Reading a nanobody interface on cystatin-B, one change at a time

The target is cystatin-B, a small intracellular inhibitor of cysteine proteases such as the cathepsins. The binder is a 118-residue nanobody (VHH). Residues are numbered sequentially along each chain, so the nanobody numbers don't follow an antibody scheme.

Target sequence: MSDVICGGWSKTKKADEQTQKICENVKNQVEKEPQKNYAEFHAVEYRSQVVAGINYLIKVHVGGTNYLHLMVLHELPCNAGQEVVTGVQEHHHKDDPLVPF
Starting nanobody: QVQLQESGGGLVQPGGSLRLSCIASGRTSSIFLVGWFRQVPGKERTFVSGIEWNSGTTYYVNSVKGRFTISRDRAKNTVYLQMNSLKPEDTAVYYCAANDVSTVRYYWGQGTQVTVSS

A model of the two together, with the target as the first chain:
């Protein structure tokens, strides 16, 4: 059961090298506000949504018991075509479910 | 550095079927999603269906769900769109597209025409 209607969110899936690459691409954006430096920045899980581009919701381990939930949009070329962090939730735990925000 | 080549378009009668293929070549290791868009003259390209390369998660717009089936063969670097129960409103140029998470780009094929008419 992997079919998703456009505009809906996929189920939570294990992160892979591509998810990690997305995280590395946007790490500087995440660190600028609130001005952080994460020594660890490991993608753990993700959900994805097809809209006017691809929206990623990613669980990122940043050390110890601390996890972030990141919202990242990869816009279509007609909308600049870049990856933009659209939201960051701090202070999550390992087993907190990924919930769109 | 990803090149996409579509094939399989053509002229069919309403209710007919076509199978589109999209062969990816070049550096394909960073592709997250491969999908099909379609365009009618004078309008923007609109999403039709897509598949996540690694997970196999499939996406459909509501108007094609149940009629179109997307699949992939990773060994052949190919994505297929099986289009059944075709309607005149499915007439469009169909483009294969892939997003690459390493280059942060969308790559597009040249398009293949699908025409549904009596």
């Amino acid at each position: 059961m992997s079919d998703v209607i456009c505009g809906g969110w996929s189920k939570t899936k294990k992160a892979d090298e591509q998810t990690q690459k997305i995280c590395e691409n946007v790490k500087n954006q995440v660190e600028k506000e609130p001005q952080k430096n994460y020594a660890e920045f490991h993608a753990v899980e993700y959900r994805s949504q097809v809209v006017a581009g691809i929206n990623y919701l990613i669980k990122v381990h940043v050390g110890g018991t601390n996890y972030l939930h990141l919202m990242v949009l990869h816009e279509l070329p007609c909308n600049a075509g870049q990856e933009v962090v659209t939201g960051v939730q701090e202070h999550h735990h390992k087993d907190d479910p990924l919930v769109p925000f | 550095q990803v090149q996409l080549q579509e094939s399989g378009g053509g002229l069919v009668q309403p209710g007919g079927s076509l199978r589109l293929s999209c062969i990816a070549s070049g550096r394909t290791s960073s592709i997250f999603l491969v999908g099909w868009f379609r365009q009618v003259p004078g309008k923007e390209r609109t999403f039709v269906s897509g598949i996540e390369w690694n997970s196999g998660t499939t996406y459909y717009v509501n108007s094609v769900k149940g009629r179109f089936t997307i699949s992939r063969d990773r060994a052949k670097n190919t994505v297929y769109l099986q289009m059944n129960s075709l309607k005149p409103e499915d007439t469009a140029v169909y483009y294969c597209a892939a997003n690459d998470v390493s280059t942060v780009r969308y790559y597009w094929g040249q398009g293949t025409q699908v025409t549904v008419s009596s």

The site combines several surfaces of the target. There is an edge strand near the N-terminus (Asp3 to Ile5), a helix face (Gln18, Lys21, Ile22, Asn25), strand residues from Tyr46 to Tyr56, and a patch around His74 and Leu76. Lys13 adds a positive charge, while Asp3, Asp16 and Glu83 add negative ones. All three CDR loops of the starting nanobody touch the site, and so do some framework residues.

Structures and binding outcomes here are all computed; no measurement has confirmed any of them. Each step is compared with the best design so far.

1. Two changes in CDR2: Asn54 to Trp and Ser55 to Ala. Asn54 hydrogen-bonds to the target's Asp16 and Gln18, while Ser55 only grazes Lys13 and Tyr46. The double variant is predicted to be a stronger binder than the starting design, so it becomes the best design so far. Trp54 now packs against Gln18, Ala55 sits much as Ser55 did, and the backbone hydrogen bond from Ile31 to Gln18 is gone. Perhaps the broad aromatic surface of Trp more than repays the lost hydrogen bonds, but the two changes aren't separated.

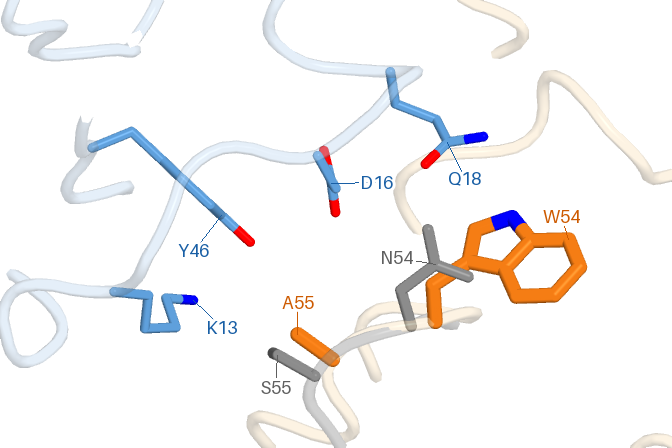
Asn54 to Trp and Ser55 to Ala near target residues Lys13, Asp16, Gln18 and Tyr46, with old side chains gray, new ones orange and the target blue. Dashes in these pictures mark polar contacts in a single prediction; the discussion ignores those that don't recur across predictions.

2. Two changes in CDR1: Ile31 to Phe and Leu33 to Asn. Ile31 makes only marginal contact with Gln18, while Leu33 packs on the target's Ile54. Predicted binding strength for this pair seems far lower than for the best design so far, which stays in place. The model can't place either new side chain with confidence, so there are no new contacts to read. A polar Asn is probably a poor replacement for Leu beside Ile54.

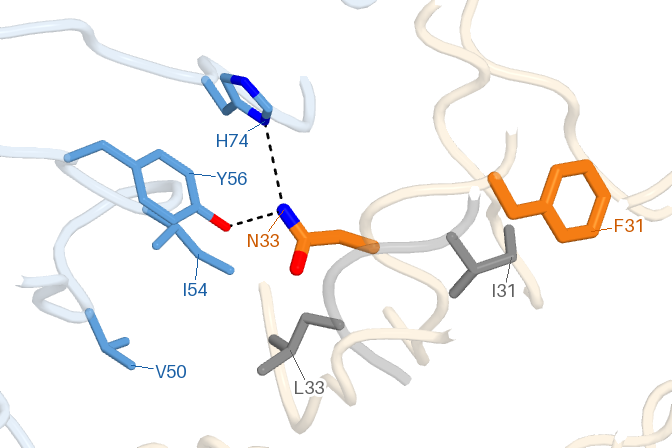
Ile31 to Phe and Leu33 to Asn, shown with target residues Val50, Ile54, Tyr56 and His74.

3. One change in CDR1: Ser30 to Phe. Ser30 has little more than a glancing contact with Gln18. The expected effect on the binder's hold on the target is a tighter grip, and Phe30 is carried forward. It packs on Glu17, Gln18 and Lys21 along the helix. The likely reason is simple: a large ring covers surface that a small Ser leaves open.

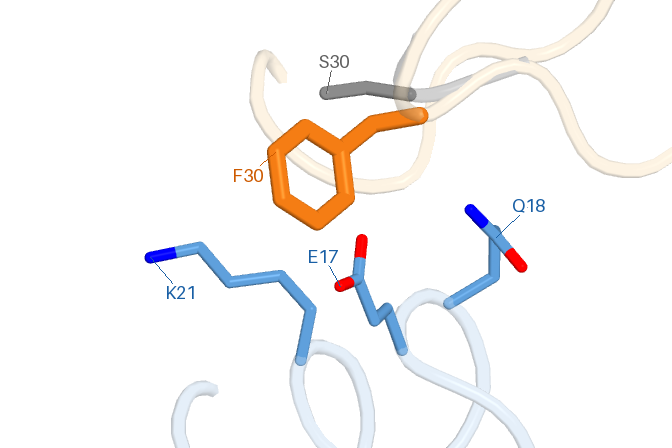
Ser30 to Phe beside the target's Glu17, Gln18 and Lys21.

4. One change in CDR1: Leu33 to Tyr, at the residue that packs on Ile54. Due to this change, the interaction is badly undermined in the prediction, and Leu33 stays. The modelled pose for Tyr33 isn't reliable enough to give contacts. Tyr is larger than Leu and carries a polar hydroxyl, and either could be hard to fit here.

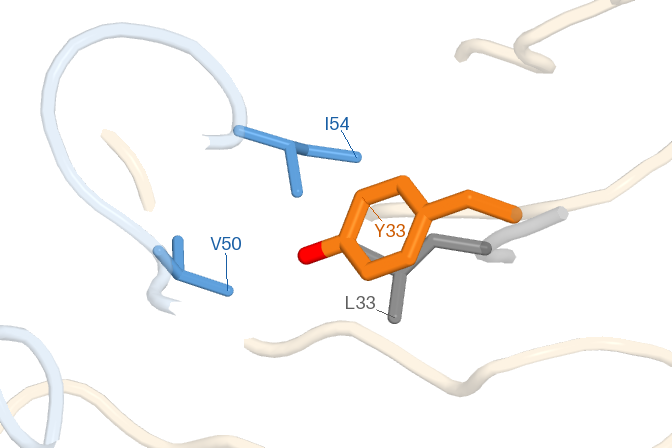
Leu33 to Tyr near target residues Val50 and Ile54.

5. Two changes in CDR3: Asn99 to Tyr and Tyr106 to His. Asn99 packs on Ile54 and hydrogen-bonds to Tyr56 and His74. Tyr106 hydrogen-bonds to the backbone of His74 and packs on His74, Glu75, Leu76 and Pro77. The double variant is predicted to be a much weaker binder than the best design so far, so neither change is kept. Tyr99 now packs on His74 and hydrogen-bonds to Glu83, while His106 contacts only His74. Elsewhere, the binder's Lys65 gains a salt bridge with Asp3, but Phe32 loses Ser48 and Val104 loses His74. The smaller, more polar His probably can't replace Tyr's broad packing, though the pair leaves the blame shared.

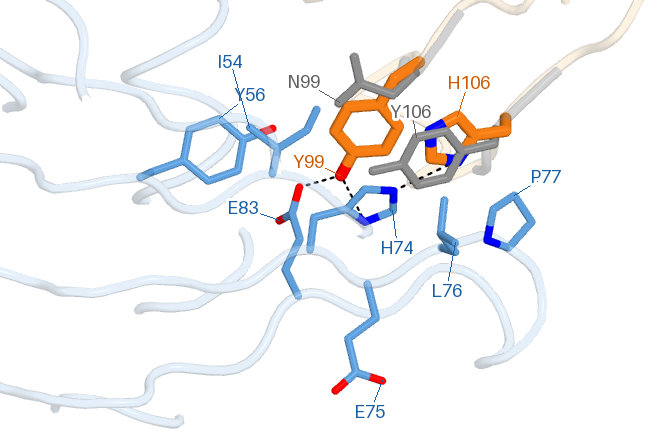
Asn99 to Tyr and Tyr106 to His, with target residues Ile54, Tyr56, His74, Glu75, Leu76, Pro77 and Glu83.

6. One change in CDR2: Thr57 to Trp. Thr57 hydrogen-bonds to the target's Lys13. Predicted binding strength for the Trp variant seems far lower than for the best design so far, and Thr57 remains. Trp57 packs on Ser2, Lys11 and Lys13, but the hydrogen bond is gone. More contact doesn't help here, possibly because so bulky a side chain disturbs its surroundings.

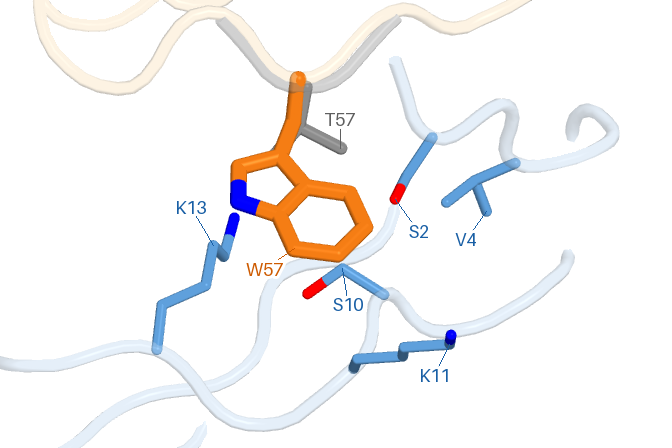
Thr57 to Trp around target residues Ser2, Val4, Ser10, Lys11 and Lys13.

7. Two changes: Leu33 to Phe in CDR1 and Tyr106 to Gly in CDR3. Leu33 packs on Ile54, and Tyr106 holds the stretch from His74 to Pro77. The expected effect on the hold is a much looser one, and the best design so far is unchanged. Neither new residue gets a trustworthy position. Gly has no side chain to do any of Tyr106's work, which may be enough to explain the drop, but Phe33 could contribute too.

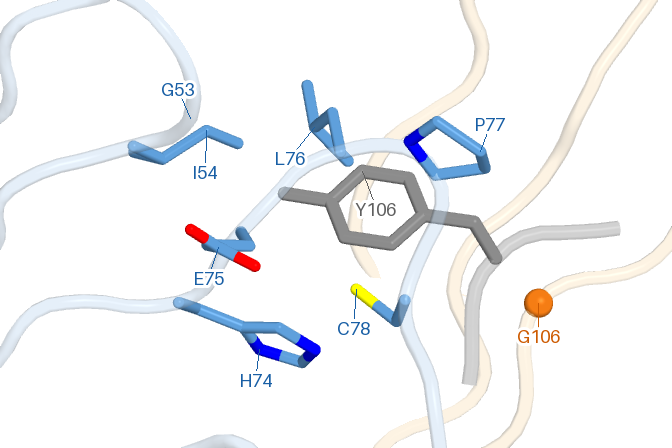
Tyr106 to Gly, with target residues Gly53, Ile54, His74, Glu75, Leu76, Pro77 and Cys78.

8. Two neighboring changes in CDR2: Thr58 to Ile and Tyr59 to Lys. Thr58 pairs backbone to backbone with Ser2 and Val4 and hydrogen-bonds to Asp3. Tyr59 packs on Val4 and Val50 and hydrogen-bonds to Ser48. Due to these changes, the interaction is predicted to be severely undermined, and both originals stay. The model offers no dependable contacts for the new pair. A charged Lys is likely a poor match for the two target valines, and Ile's side chain can't hydrogen-bond to Asp3.

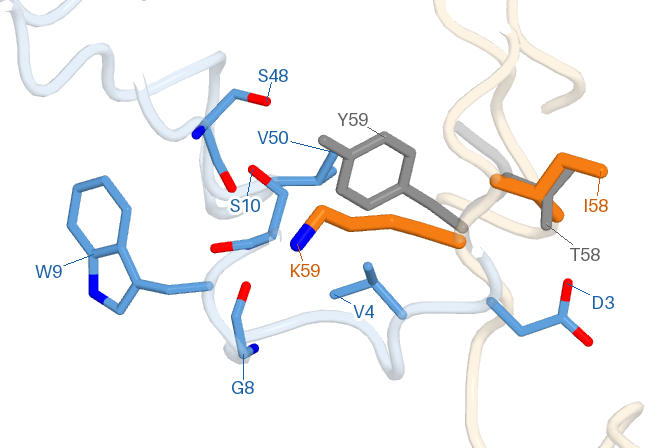
Thr58 to Ile and Tyr59 to Lys, laid onto the earlier design's pose, with target residues Asp3, Val4, Gly8, Trp9, Ser10, Ser48 and Val50.

9. Two changes: Phe30 back to Ser in CDR1 and Val104 to Ile in CDR3. Phe30 packs on Glu17, Gln18 and Lys21; Val104 packs on His74, Gln82 and Glu83. The double variant is predicted to be a weaker binder than the best design so far, so it is set aside. Ser30 returns to a faint touch on Gln18, while Ile104 keeps Val's contacts and adds Asn25. Losing the ring at 30 is the likelier cause, since step 3 tests that position alone.

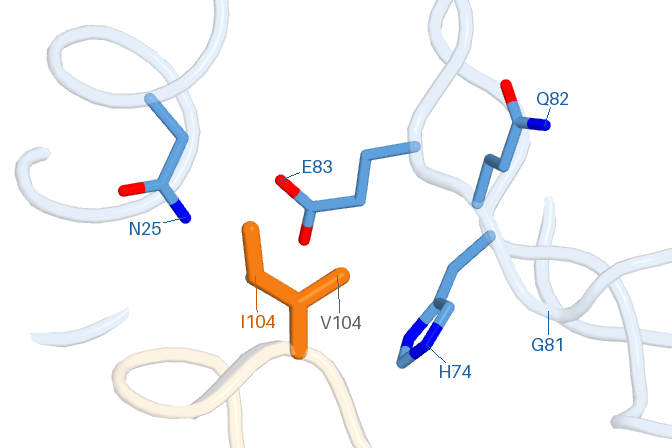
Val104 to Ile beside target residues Asn25, His74, Gly81, Gln82 and Glu83.

10. Two changes: Ile31 to Tyr in CDR1 and Tyr106 to Phe in CDR3. Ile31 scarcely meets Gln18, while Tyr106 has its hydrogen bond to the backbone of His74 and its packing from His74 to Pro77. Predicted binding strength seems lower than for the best design so far, which stands. Tyr31 touches Gln18 as lightly as Ile did. Phe106 packs on Ile54, His74, Leu76 and Pro77, but without a hydroxyl it can't make the hydrogen bond, a plausible reason for the loss.

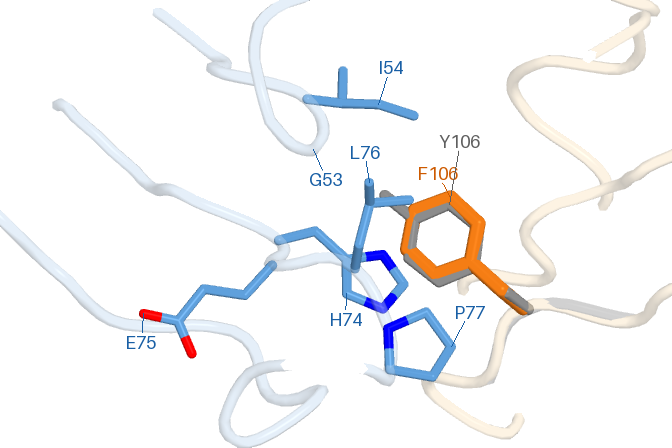
Tyr106 to Phe, with target residues Gly53, Ile54, His74, Glu75, Leu76 and Pro77.

11. Two changes: Glu52 to Arg in CDR2 and Arg105 to Phe in CDR3. Glu52 forms a salt bridge with the target's Lys13 and hydrogen-bonds to Tyr46 and Ser48. Arg105 is only just in reach of His74. The expected effect on the hold is a far looser one, and neither change is adopted. No clear placement emerges for either residue. Arg52 would put a positive charge near Lys13, where repulsion is likely.

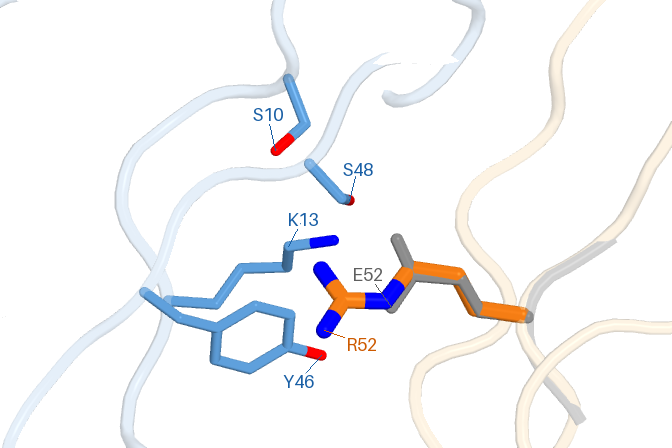
Glu52 to Arg, laid onto the earlier design's pose, near target residues Ser10, Lys13, Tyr46 and Ser48.

12. Two changes: Ile31 to Phe in CDR1 and Asn99 to Ser in CDR3. Ile31 has its slight contact with Gln18; Asn99 packs on Ile54 and hydrogen-bonds to Tyr56 and His74. Due to these changes, the interaction is predicted to be reinforced, and both are carried forward. Phe31 touches Gln18 no more than Ile did, and Ser99 keeps only a light contact with Ile54. The listed contacts don't explain the gain, and nothing shows which change matters.

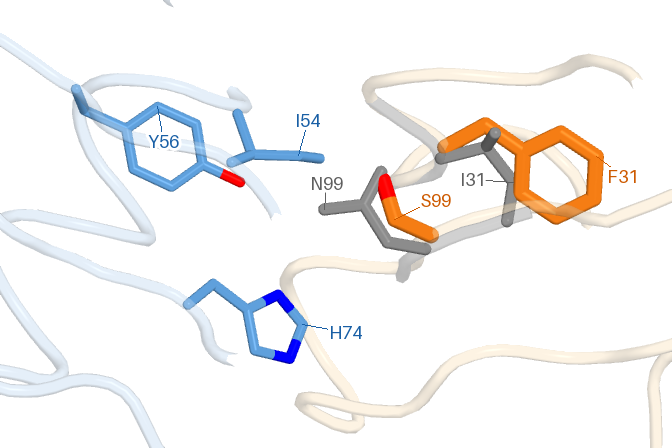
Ile31 to Phe and Asn99 to Ser near target residues Ile54, Tyr56 and His74.

13. Two changes in CDR3: Val101 to Leu and Ser102 to Val. Val101 packs on Gln18, Lys21 and Ile22, and its backbone hydrogen-bonds to Asn25. Ser102 lies at the edge of Lys21. The double variant is predicted to be a much weaker binder than the best design so far, so both originals stay. Leu101 keeps everything except Lys21, Val102 is no better engaged than Ser, and Lys65 no longer packs on Asp3. These small shifts don't account for so large a drop.

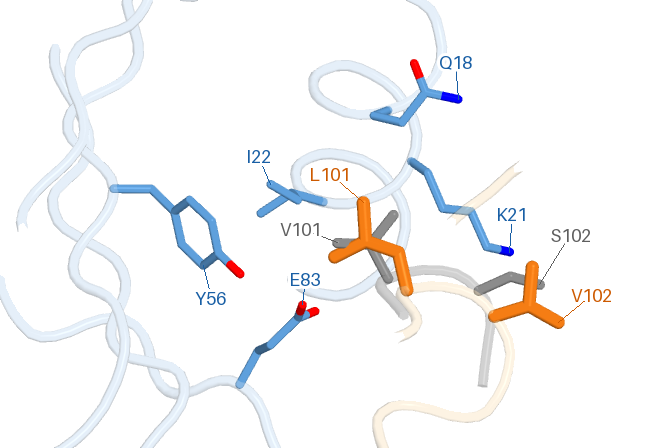
Val101 to Leu and Ser102 to Val, with target residues Gln18, Lys21, Ile22, Tyr56 and Glu83.

14. One change in CDR1: Phe32 to Leu. Phe32 packs on Tyr46, Ser48, Ile54 and Tyr56. Predicted binding strength for the Leu variant seems far lower than for the best design so far, and Phe32 is retained. Leu32 packs on Gln18, Ile22 and His74 instead. Lys65 loses Asp3, Val104 loses His74, and Tyr106 loses its hydrogen bond to the backbone of His74. Leu is smaller and has no aromatic ring, so it probably can't fill Phe's place between the tyrosines.

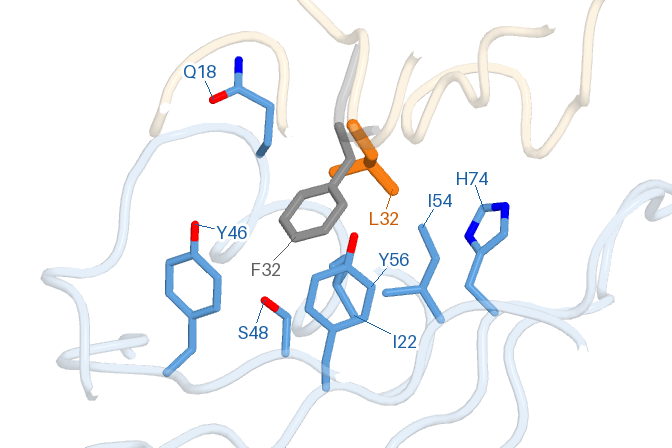
Phe32 to Leu among target residues Gln18, Ile22, Tyr46, Ser48, Ile54, Tyr56 and His74.

15. Two changes in CDR2: Glu52 to Asn and Tyr59 to Val. Glu52 has its salt bridge with Lys13 and hydrogen bonds to Tyr46 and Ser48; Tyr59 packs on Val4 and Val50 and hydrogen-bonds to Ser48. The expected effect on the hold is a much looser one, and the pair is dropped. The model leaves both new side chains uncertain. Asn has no charge to offer Lys13, and Val has neither ring nor hydroxyl, so either loss could matter.

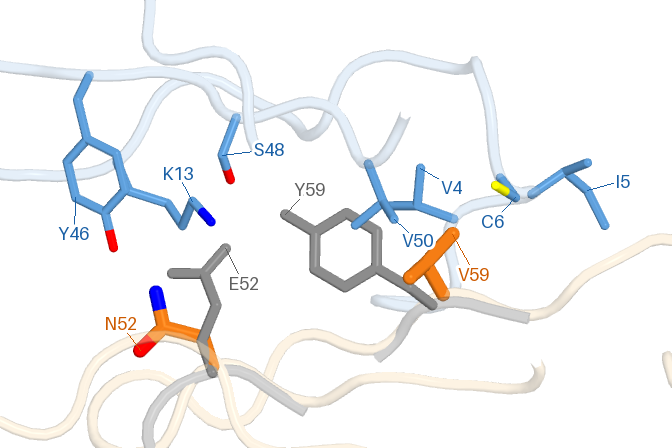
Glu52 to Asn and Tyr59 to Val, laid onto the earlier design's pose, with target residues Val4, Ile5, Cys6, Lys13, Tyr46, Ser48 and Val50.

16. One change in CDR3: Val104 to Gln. Val104 packs on His74, Gln82 and Glu83. Due to this change, the interaction is predicted to be essentially undisturbed, and Val104 is kept. Gln104 packs on Asn25, Gln82 and Glu83, hydrogen-bonds to the backbone of Glu83, and makes a hydrogen bond to His74 through its own backbone. Ser102 also gains packing on Lys21. New polar contacts may simply offset the lost packing on His74.

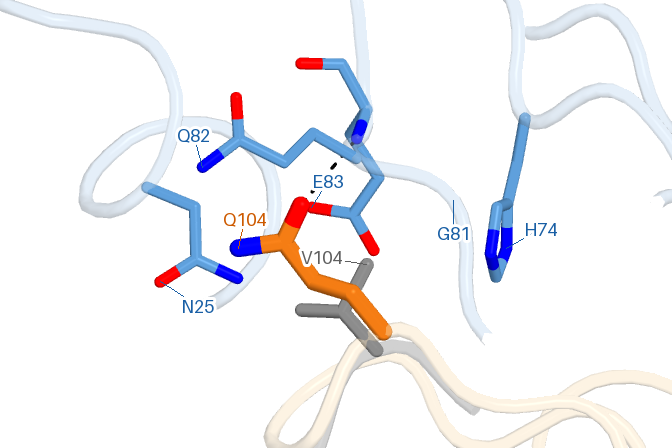
Val104 to Gln near target residues Asn25, His74, Gly81, Gln82 and Glu83.

17. Two changes in CDR2: Gly56 to Asp and Thr57 to Leu. Gly56 barely reaches Ser2, and Thr57 hydrogen-bonds to Lys13. The double variant is predicted to be a weaker binder than the best design so far, which carries on unchanged. Asp56 packs on Met1 and Leu57 on Ser10 and Lys13, but Glu52 loses its salt bridge with Lys13 and Lys65 its packing on Asp3. Leu's side chain can't hydrogen-bond, which probably contributes.

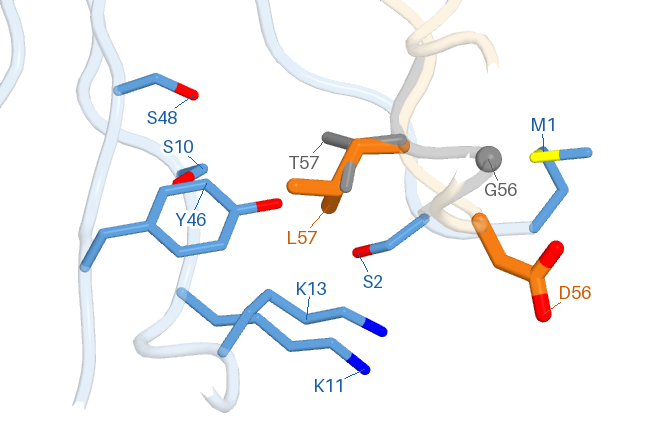
Gly56 to Asp and Thr57 to Leu, with target residues Met1, Ser2, Ser10, Lys11, Lys13, Tyr46 and Ser48.

18. Two changes: Trp54 to Glu in CDR2 and Val104 to Leu in CDR3. Trp54 packs on Gln18, and Val104 on His74, Gln82 and Glu83. Predicted binding strength seems far lower than for the best design so far, and both residues stay. Neither replacement settles into a position worth interpreting. Glu54 gives up the aromatic surface and brings a negative charge near Asp16, a likely penalty, though Leu104 isn't cleared.

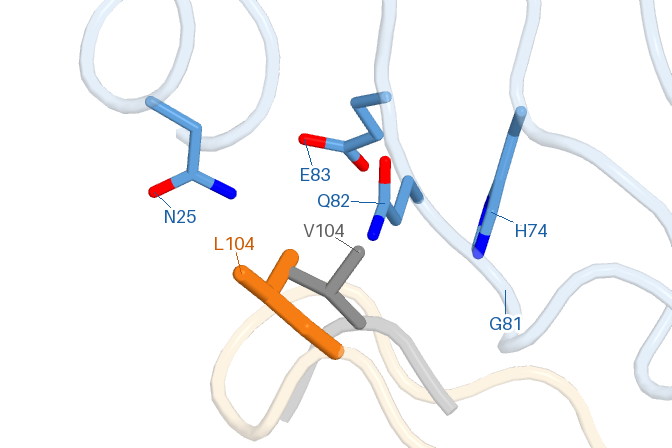
Val104 to Leu beside target residues Asn25, His74, Gly81, Gln82 and Glu83.

19. Two changes in CDR2: Glu52 to Phe and Thr58 to Tyr. Glu52 has its salt bridge with Lys13 and hydrogen bonds to Tyr46 and Ser48; Thr58 hydrogen-bonds to Asp3 and pairs with Val4 through the backbone. The expected effect on the hold is a far looser one, and neither change is kept. Once more, the contacts of the new residues can't be read with confidence. Phe52 can't form a salt bridge with Lys13, which is a plausible part of the problem.

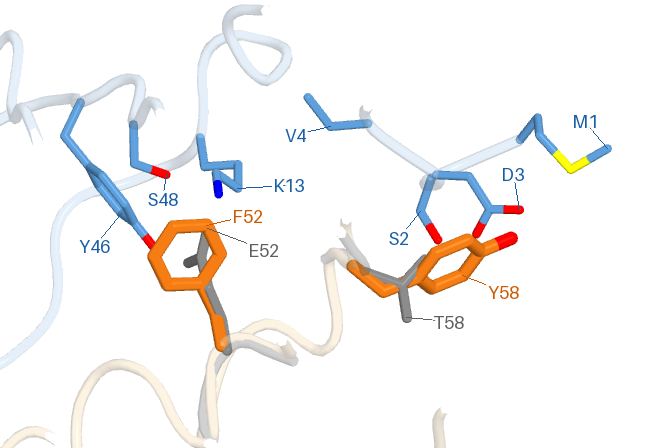
Glu52 to Phe and Thr58 to Tyr, laid onto the earlier design's pose, with target residues Met1, Ser2, Asp3, Val4, Lys13, Tyr46 and Ser48.

The overall best is therefore the design from step 12, which carries Phe30, Phe31, Trp54, Ala55 and Ser99. It is predicted to bind far better than the starting nanobody, through an interface modelled with moderate confidence.

Final nanobody: QVQLQESGGGLVQPGGSLRLSCIASGRTSFFFLVGWFRQVPGKERTFVSGIEWWAGTTYYVNSVKGRFTISRDRAKNTVYLQMNSLKPEDTAVYYCAASDVSTVRYYWGQGTQVTVSS

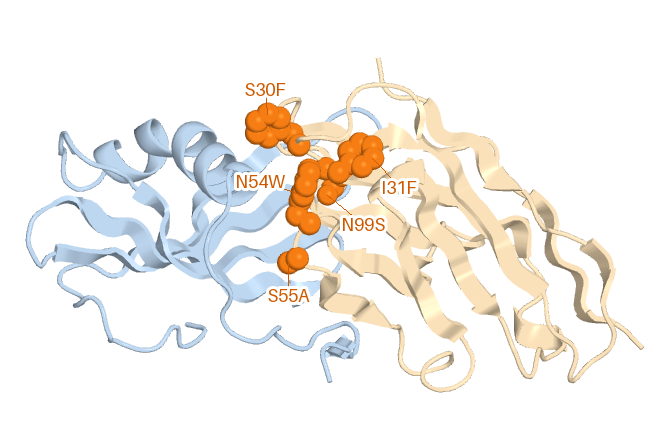
The whole final complex, with the target pale blue, the binder pale orange and the side chains that differ from the start as orange spheres.

What does this target want from a binder? The predictions favor aromatic surface along the helix around Gln18. Phe30 is the clearest case, because it was tested alone; Trp54 fits the same idea, but arrived together with Ala55. Against Tyr46, Ile54 and Tyr56, they favor keeping Phe32, which Leu can't replace. Beside Ile54 they favor Leu33: Tyr fails there alone, and Asn and Phe fail in pairs.

Near Lys13, a negative charge at 52 looks valuable. Arg, Asn and Phe all do badly there, though always alongside a second change. Thr57 is best left as a small polar residue, since Trp fails alone and Leu fails with a partner. Thr58 and Tyr59, along the N-terminal strand, also look worth keeping, again on paired evidence only.

At the His74 patch, Tyr106 seems to need both its ring and its hydroxyl; His, Gly and Phe all lose, each in a pair. Position 104 is more forgiving, since Gln matches Val. Positions 31 and 99 remain open: Phe31 with Ser99 helps, but the contacts don't say why.

Avoid, then, swapping the charge at 52, adding bulk at 33 or 57, and trimming the aromatic residues at 30, 32 and 106. A new contact isn't a gain in itself: Trp57 gains packing and is still predicted to bind far worse.